Designing a nanobody against NADH-quinone oxidoreductase subunit C

Our target was bacterial NADH-quinone oxidoreductase subunit C: MEKGRARLGDPEKGRHEVSQPVNHPAILETKEAFGETTLVVDPARIVDLCRHLKDSEKYVRLSGITAVDMHPAEPRFEVIYHLHSIEKNHRLRLKCLVSGVNPEIDSATGVWRSANWYEREVFDMFGIGFRNHPNLVRILMPIDWEGHPLRKDYPVHGYKYSYPSE

The starting nanobody, numbered sequentially along its chain, was: QWQLVESGGGLVQAGGSLRLSCTASGFTLSDYVTGWYRQTAGNEREWVAFIYKQGNTLYADSVKGRFTISRDNAKNTVYLQMNSLKPEDTAVYYCAAFDGLDSRPDHWGQGTPVTVSS

Predicted complex (target, then binder):
Amino acid sequence: MEKGRARLGDPEKGRHEVSQPVNHPAILETKEAFGETTLVVDPARIVDLCRHLKDSEKYVRLSGITAVDMHPAEPRFEVIYHLHSIEKNHRLRLKCLVSGVNPEIDSATGVWRSANWYEREVFDMFGIGFRNHPNLVRILMPIDWEGHPLRKDYPVHGYKYSYPSE
Amino acid sequence: QWQLVESGGGLVQAGGSLRLSCTASGFTLSDYVTGWYRQTAGNEREWVAFIYKQGNTLYADSVKGRFTISRDNAKNTVYLQMNSLKPEDTAVYYCAAFDGLDSRPDHWGQGTPVTVSS
């Protein structure tokens, strides 16, 4: 037996590329940083990938959907999905680039019911649409509120007020 | 010093084709995500197509099926093959590269104009 008490960890643990990387046509890039795995995903194929990750790779939990406004960059928005596999004890981030011109992406509510509320929150705050969402209405701002408060170009006091920049 | 130089723009009739080239110097294109943007007068730059380090591609909806991005690593050059051109494709086309840490290009070419006449 190896002296290191199964020193099997060193070359196998640190380099173990056989930890099951996900292969799917929707994945444009896989990034490892700061202990996190991020998949850059073709936004047109997000639901296909989500279904694959849930059913085949056992990422059964969606723990969040968030967005980042990269204004003035185009594609303007990053839509970020936080997934968890209990079986693998592993978390994944999915990142979709979404254009600021008519921003929309397919709803993941057909994959996880929990996507419903997360997608409404993102829609409310950023104005990103979710196609085929069963009830895409505001949940944080009043229904008649103008604009989306987490956009970088949102006025400091909202659209109901303006003040001189001095 | 990093440099991106576009070429291949010009005047073409609707339904025609053009191939744009972008050659990098001072860095290796395949180490970066690279792609094409375009800009019409009075508007912000619009994303067209990306090619990722491993060769995966992504296209804006307005150009899918008509445009093809590719890369020749030996020539350190990325191409945009534009088929079935429409007047709305008229723009200055820019080559761009970014290191993949975020979604914002770090490096831009000077642009090559494309005019599609009806």

All the structures and binding effects described here were predicted by computation, and none was measured.

The first mutant swapped the binder's K to L at position 53, L to F at 101 and D to T at 102. Predicted affinity fell sharply. In CDR2, K53 had formed a salt bridge with the target's E29, while the two CDR3 residues had only grazed the target's K31 and M70. The mutant could not be placed reliably, so no single swap could be blamed.

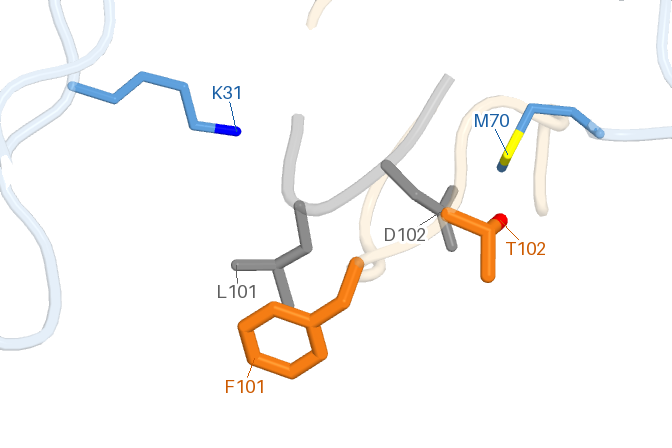
L to F at 101 and D to T at 102, overlaid on the earlier pose near target K31 and M70, with old side chains gray, new ones orange and target residues blue. Here and below, any dashes link polar atoms that lie close in one sampled model; some don't hold up in repeat predictions, and the text doesn't count them.

The second mutant combined T to M at position 34, K to L at 53 and D to T at 102, and was disfavored by the calculation. T34, in CDR1, had made no lasting contact. Leucine could not pair with the charge of the target's E29, but without a dependable pose, the cost of that was unclear.

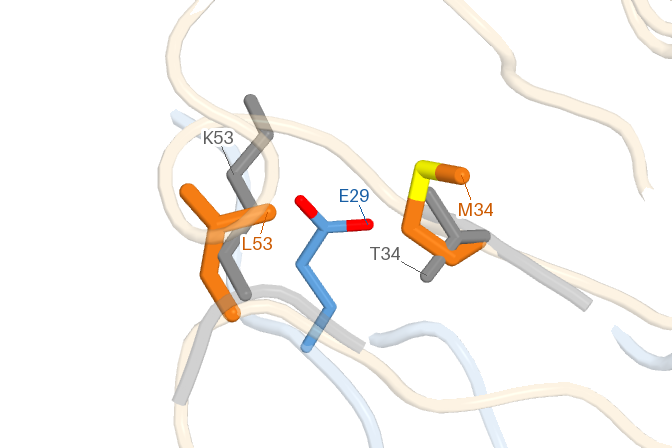
K to L at 53 and T to M at 34 on the earlier pose, with target E29.

Next came N to W at position 56, L to E at 101 and R to S at 104, for a large predicted loss. N56 had rested on the target's L28 and hydrogen-bonded to its backbone, and R104 had lain against the target's A73. No convincing complex emerged. Perhaps tryptophan suited that backbone less well than a small polar side chain did, though it was not tested alone.

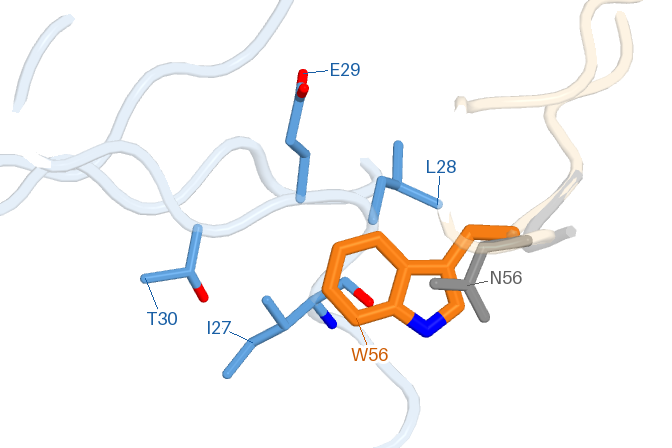
N to W at 56 on the earlier pose, with target I27, L28, E29 and T30.

Swapping Y to W at position 52 left predicted affinity about level. Tyrosine had covered the target's L28, E29 and V40. Tryptophan kept the first two, traded V40 for L97 and hydrogen-bonded to E29. Elsewhere, the binder's Y37 settled against the target's E74, and K53 lost its salt bridge. These changes may have offset one another, and the starting design remained the running best.

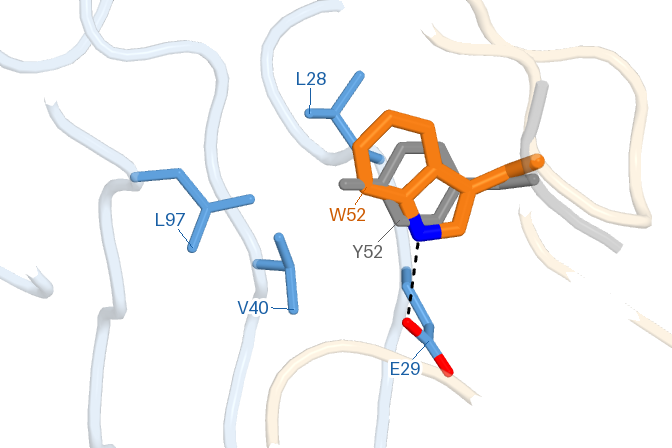
Y to W at 52, with target L28, E29, V40 and L97.

The fifth mutant carried K to F at position 53, L to D at 58 and D to F at 102. The calculation strongly disfavored it. L58 had leaned on the target's L28 and D42, so aspartate may have put a negative charge beside both a greasy side chain and another acid. That was only an inference, since the mutant's position was uncertain and two other residues had changed.

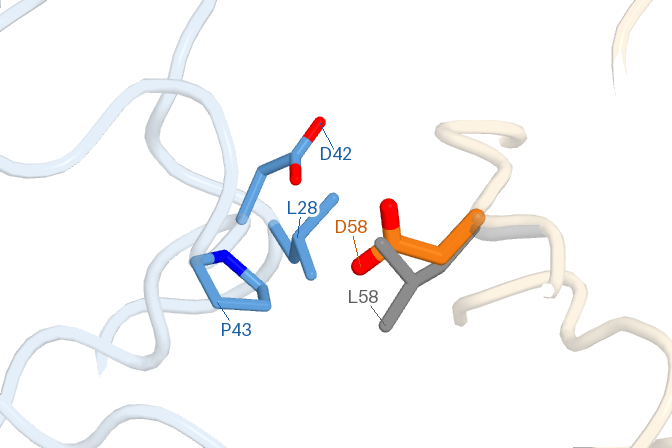
L to D at 58 on the earlier pose, with target L28, D42 and P43.

With Y to R at position 52, N to I at 56 and G to D at 100, predicted affinity dropped steeply. G100 had no regular partner, but the other swaps removed the ring over the target's L28 and V40 and the polar group beside the L28 backbone. Either could have mattered, and there was no trustworthy pose to inspect.

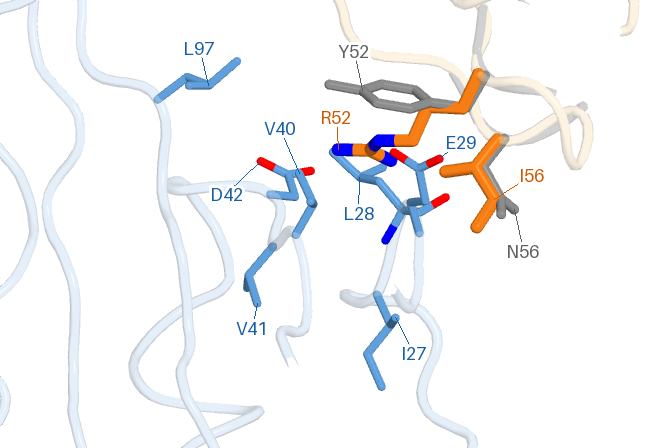
Y to R at 52 and N to I at 56 on the earlier pose, with target residues including L28, E29 and V40.

The seventh mutant brought Y to F at position 52, L to G at 101 and R to Y at 104. This was a predicted gain. Phenylalanine kept the contacts with the target's L28, E29 and V40, suggesting that the hydroxyl was dispensable. G101 only skimmed the target's K31, E78 and K95. Where arginine had met just the target's A73, Y104 also covered P72, and aromatic rings often sit well against proline. The credit could not be divided, and all three swaps passed into the new running best.

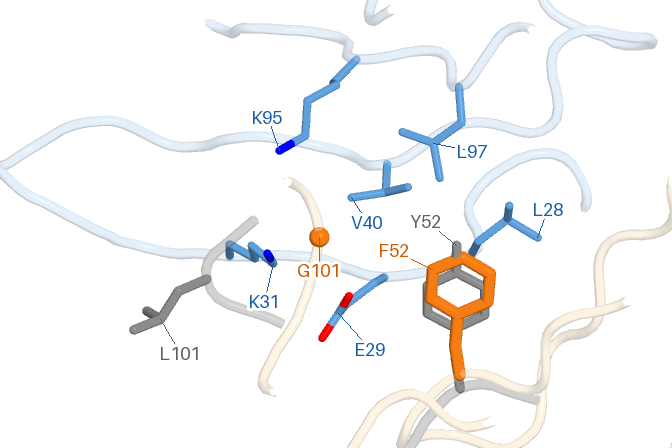
Y to F at 52 and L to G at 101, with target L28, E29, K31, V40, K95 and L97.

On that background, T to I at position 57 lowered predicted affinity. Both side chains merely brushed the target's L28, so the local contacts did not explain it. The binder's F50 did lose its contact with the target's L97, which hinted at an indirect effect.

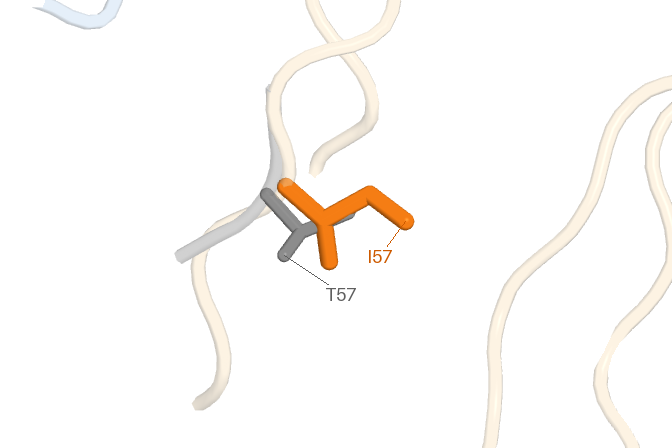
T to I at 57, with no target residue near enough to draw.

Then came S to Y at position 103, and predicted affinity rose. In the starting design, serine had hydrogen-bonded to the target's E78 and touched L97, but in the running best it hardly reached the target, grazing M70. Tyrosine hydrogen-bonded to the target's E29 and K31 and nestled against K31, V40 and L97. A ring with a polar tip seemed to suit this mix of greasy and charged strand residues, even though the binder's K53 lost its salt bridge. This mutant became the running best.

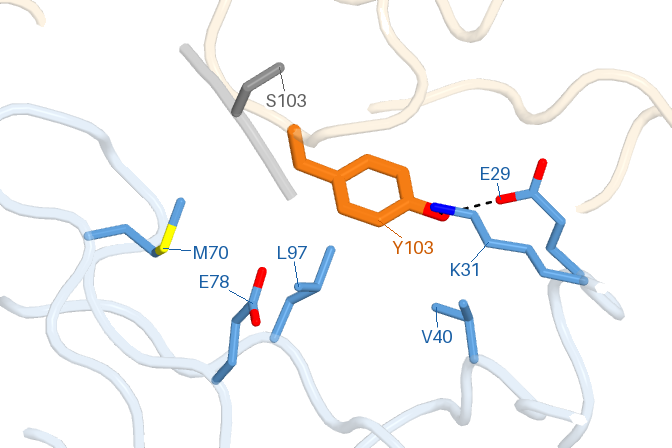
S to Y at 103, with target E29, K31, V40, M70, E78 and L97.

The tenth mutant, with F to I at position 52, N to I at 56 and T to V at 57, was heavily disfavored by the calculation. All three old residues had lain near the target's L28, and the new ones could not be located with confidence. Greasiness alone may have been no substitute for a flat ring at 52 and a hydrogen bond at 56.

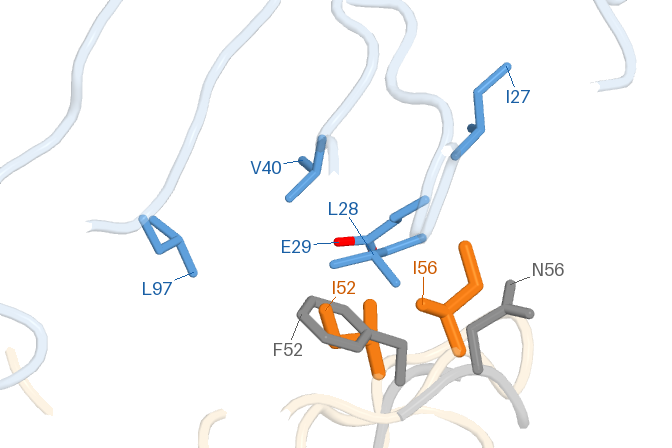
F to I at 52 and N to I at 56 on the earlier pose, with target I27, L28, E29, V40 and L97.

Changing Y to W at position 104 made little difference to predicted affinity. Either ring lay against the target's P72 and A73, so the larger one apparently found nothing more to use on that loop. The running best kept tyrosine.

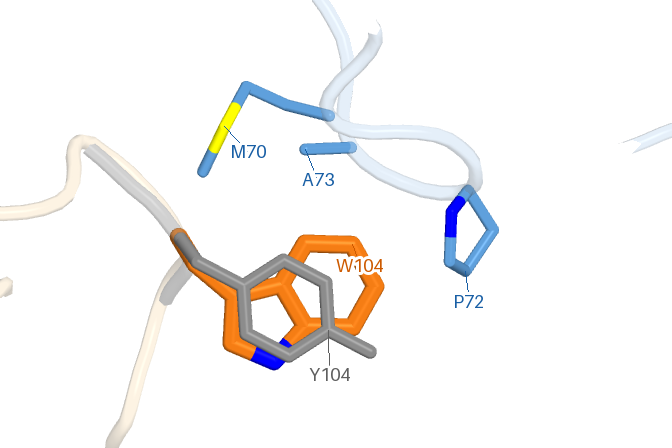
Y to W at 104, with target M70, P72 and A73.

The twelfth mutant joined F to W at position 50, N to S at 56 and L to V at 58. The predicted loss was large. W50 still met the target's P75 and L97, and S56 kept the hydrogen bond to the target's L28 backbone. The shorter V58 held on to L28 but no longer reached the target's D42, while the binder's Q54 gained a contact with E29. Such modest changes did not account for the size of the loss.

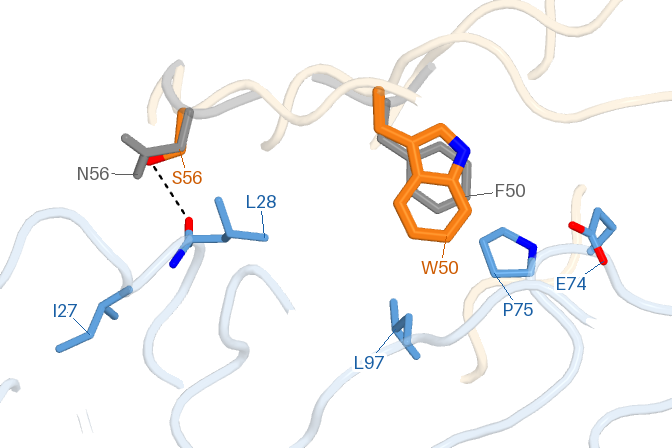
F to W at 50 and N to S at 56, with target I27, L28, E74, P75 and L97.

A swap of K to H at position 53 was disfavored by the calculation. Lysine by now scarcely touched the target's E29, whereas histidine pressed against it and made a hydrogen bond. However, the binder's Y103 stopped resting on the target's K31, so the new contact may have come at the expense of a more useful one.

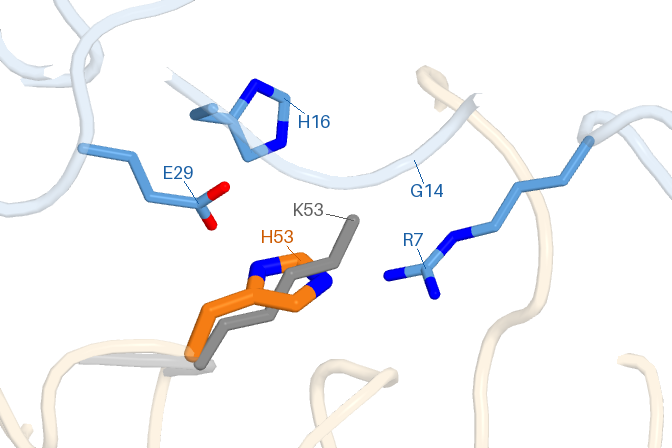
K to H at 53, with the old binder overlaid on the new pose and target R7, G14, H16 and E29.

Another mutant took F to Y at position 50, F to R at 52 and Y to M at 103, and predicted affinity fell a long way. The old rings had together covered the target's P75, L97, V40 and L28. No reliable arrangement was found, but arginine put a charge at a largely greasy contact and methionine lacked tyrosine's hydroxyl, both plausible costs.

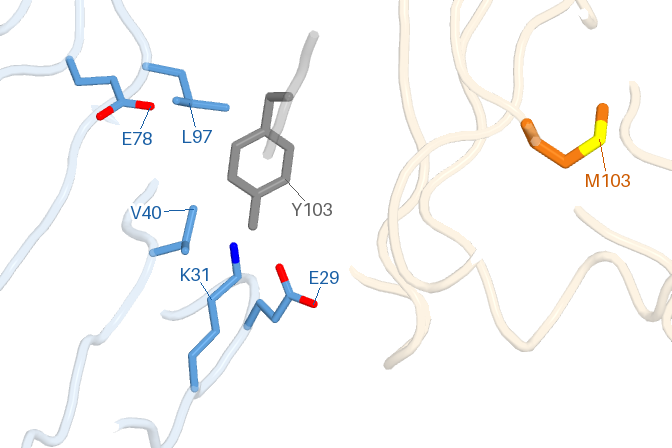
Y to M at 103 on the earlier pose, with target E29, K31, V40, E78 and L97.

The fifteenth mutant made the swaps F to Y at position 52, K to L at 53 and Y to S at 103, giving a large predicted loss. Its pose was unresolved. Serine reversed the earlier predicted gain at 103, where tyrosine had bonded to the target's E29 and K31, so it probably contributed, though the other swaps may have too.

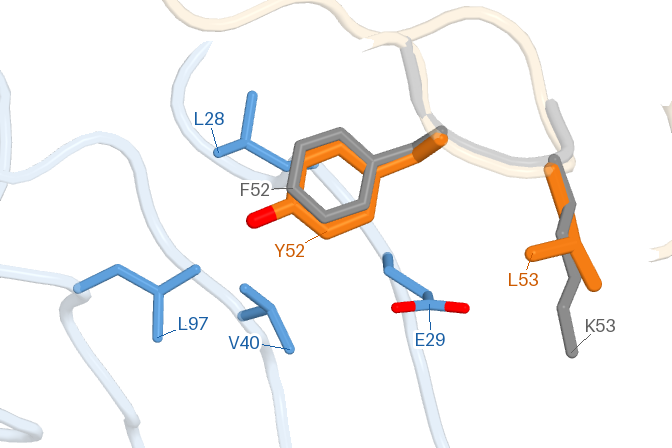
F to Y at 52 and K to L at 53 on the earlier pose, with target L28, E29, V40 and L97.

The best design overall was therefore the ninth mutant: QWQLVESGGGLVQAGGSLRLSCTASGFTLSDYVTGWYRQTAGNEREWVAFIFKQGNTLYADSVKGRFTISRDNAKNTVYLQMNSLKPEDTAVYYCAAFDGGDYYPDHWGQGTPVTVSS

It carried Y to F at position 52, L to G at 101, S to Y at 103 and R to Y at 104. The calculation strongly favored it over the start, although confidence in its interface was only moderate.

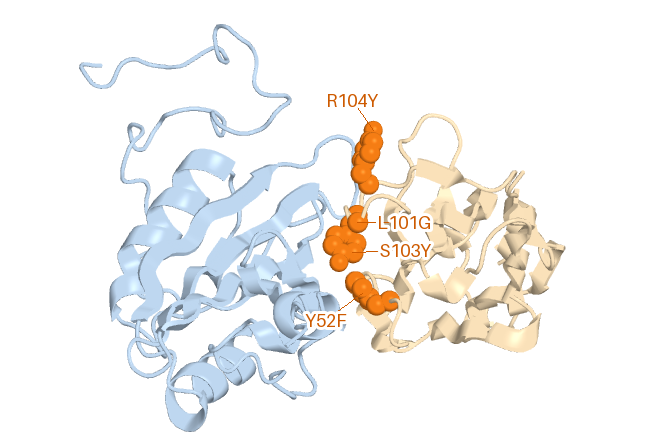
The final complex, with the target pale blue, the binder pale orange and the side chains that differ from the start as orange spheres.

So what did this target want? The predictions favored aromatic rings on its strands: phenylalanine at binder position 52 over L28, E29 and V40, and tyrosine at 103, lying on V40 and L97 while hydrogen-bonding to E29 and K31. That tyrosine was the only swap to give a predicted gain on its own. Along the target's loop from P72 to P75, they favored tyrosine or tryptophan at 104, alongside the binder's original Y37, W47 and F50. The binder's N56 bonded to the target's L28 backbone, L58 reached L28 and D42, and the backbone of G101 bonded to K31.

The predictions disfavored histidine at 53 and isoleucine at 57. They also disfavored mutants that lost the ring at 52 or replaced F50, N56, L58 or Y103, although those swaps always came with others. The salt bridge from K53, by contrast, could be given up while predicted affinity rose.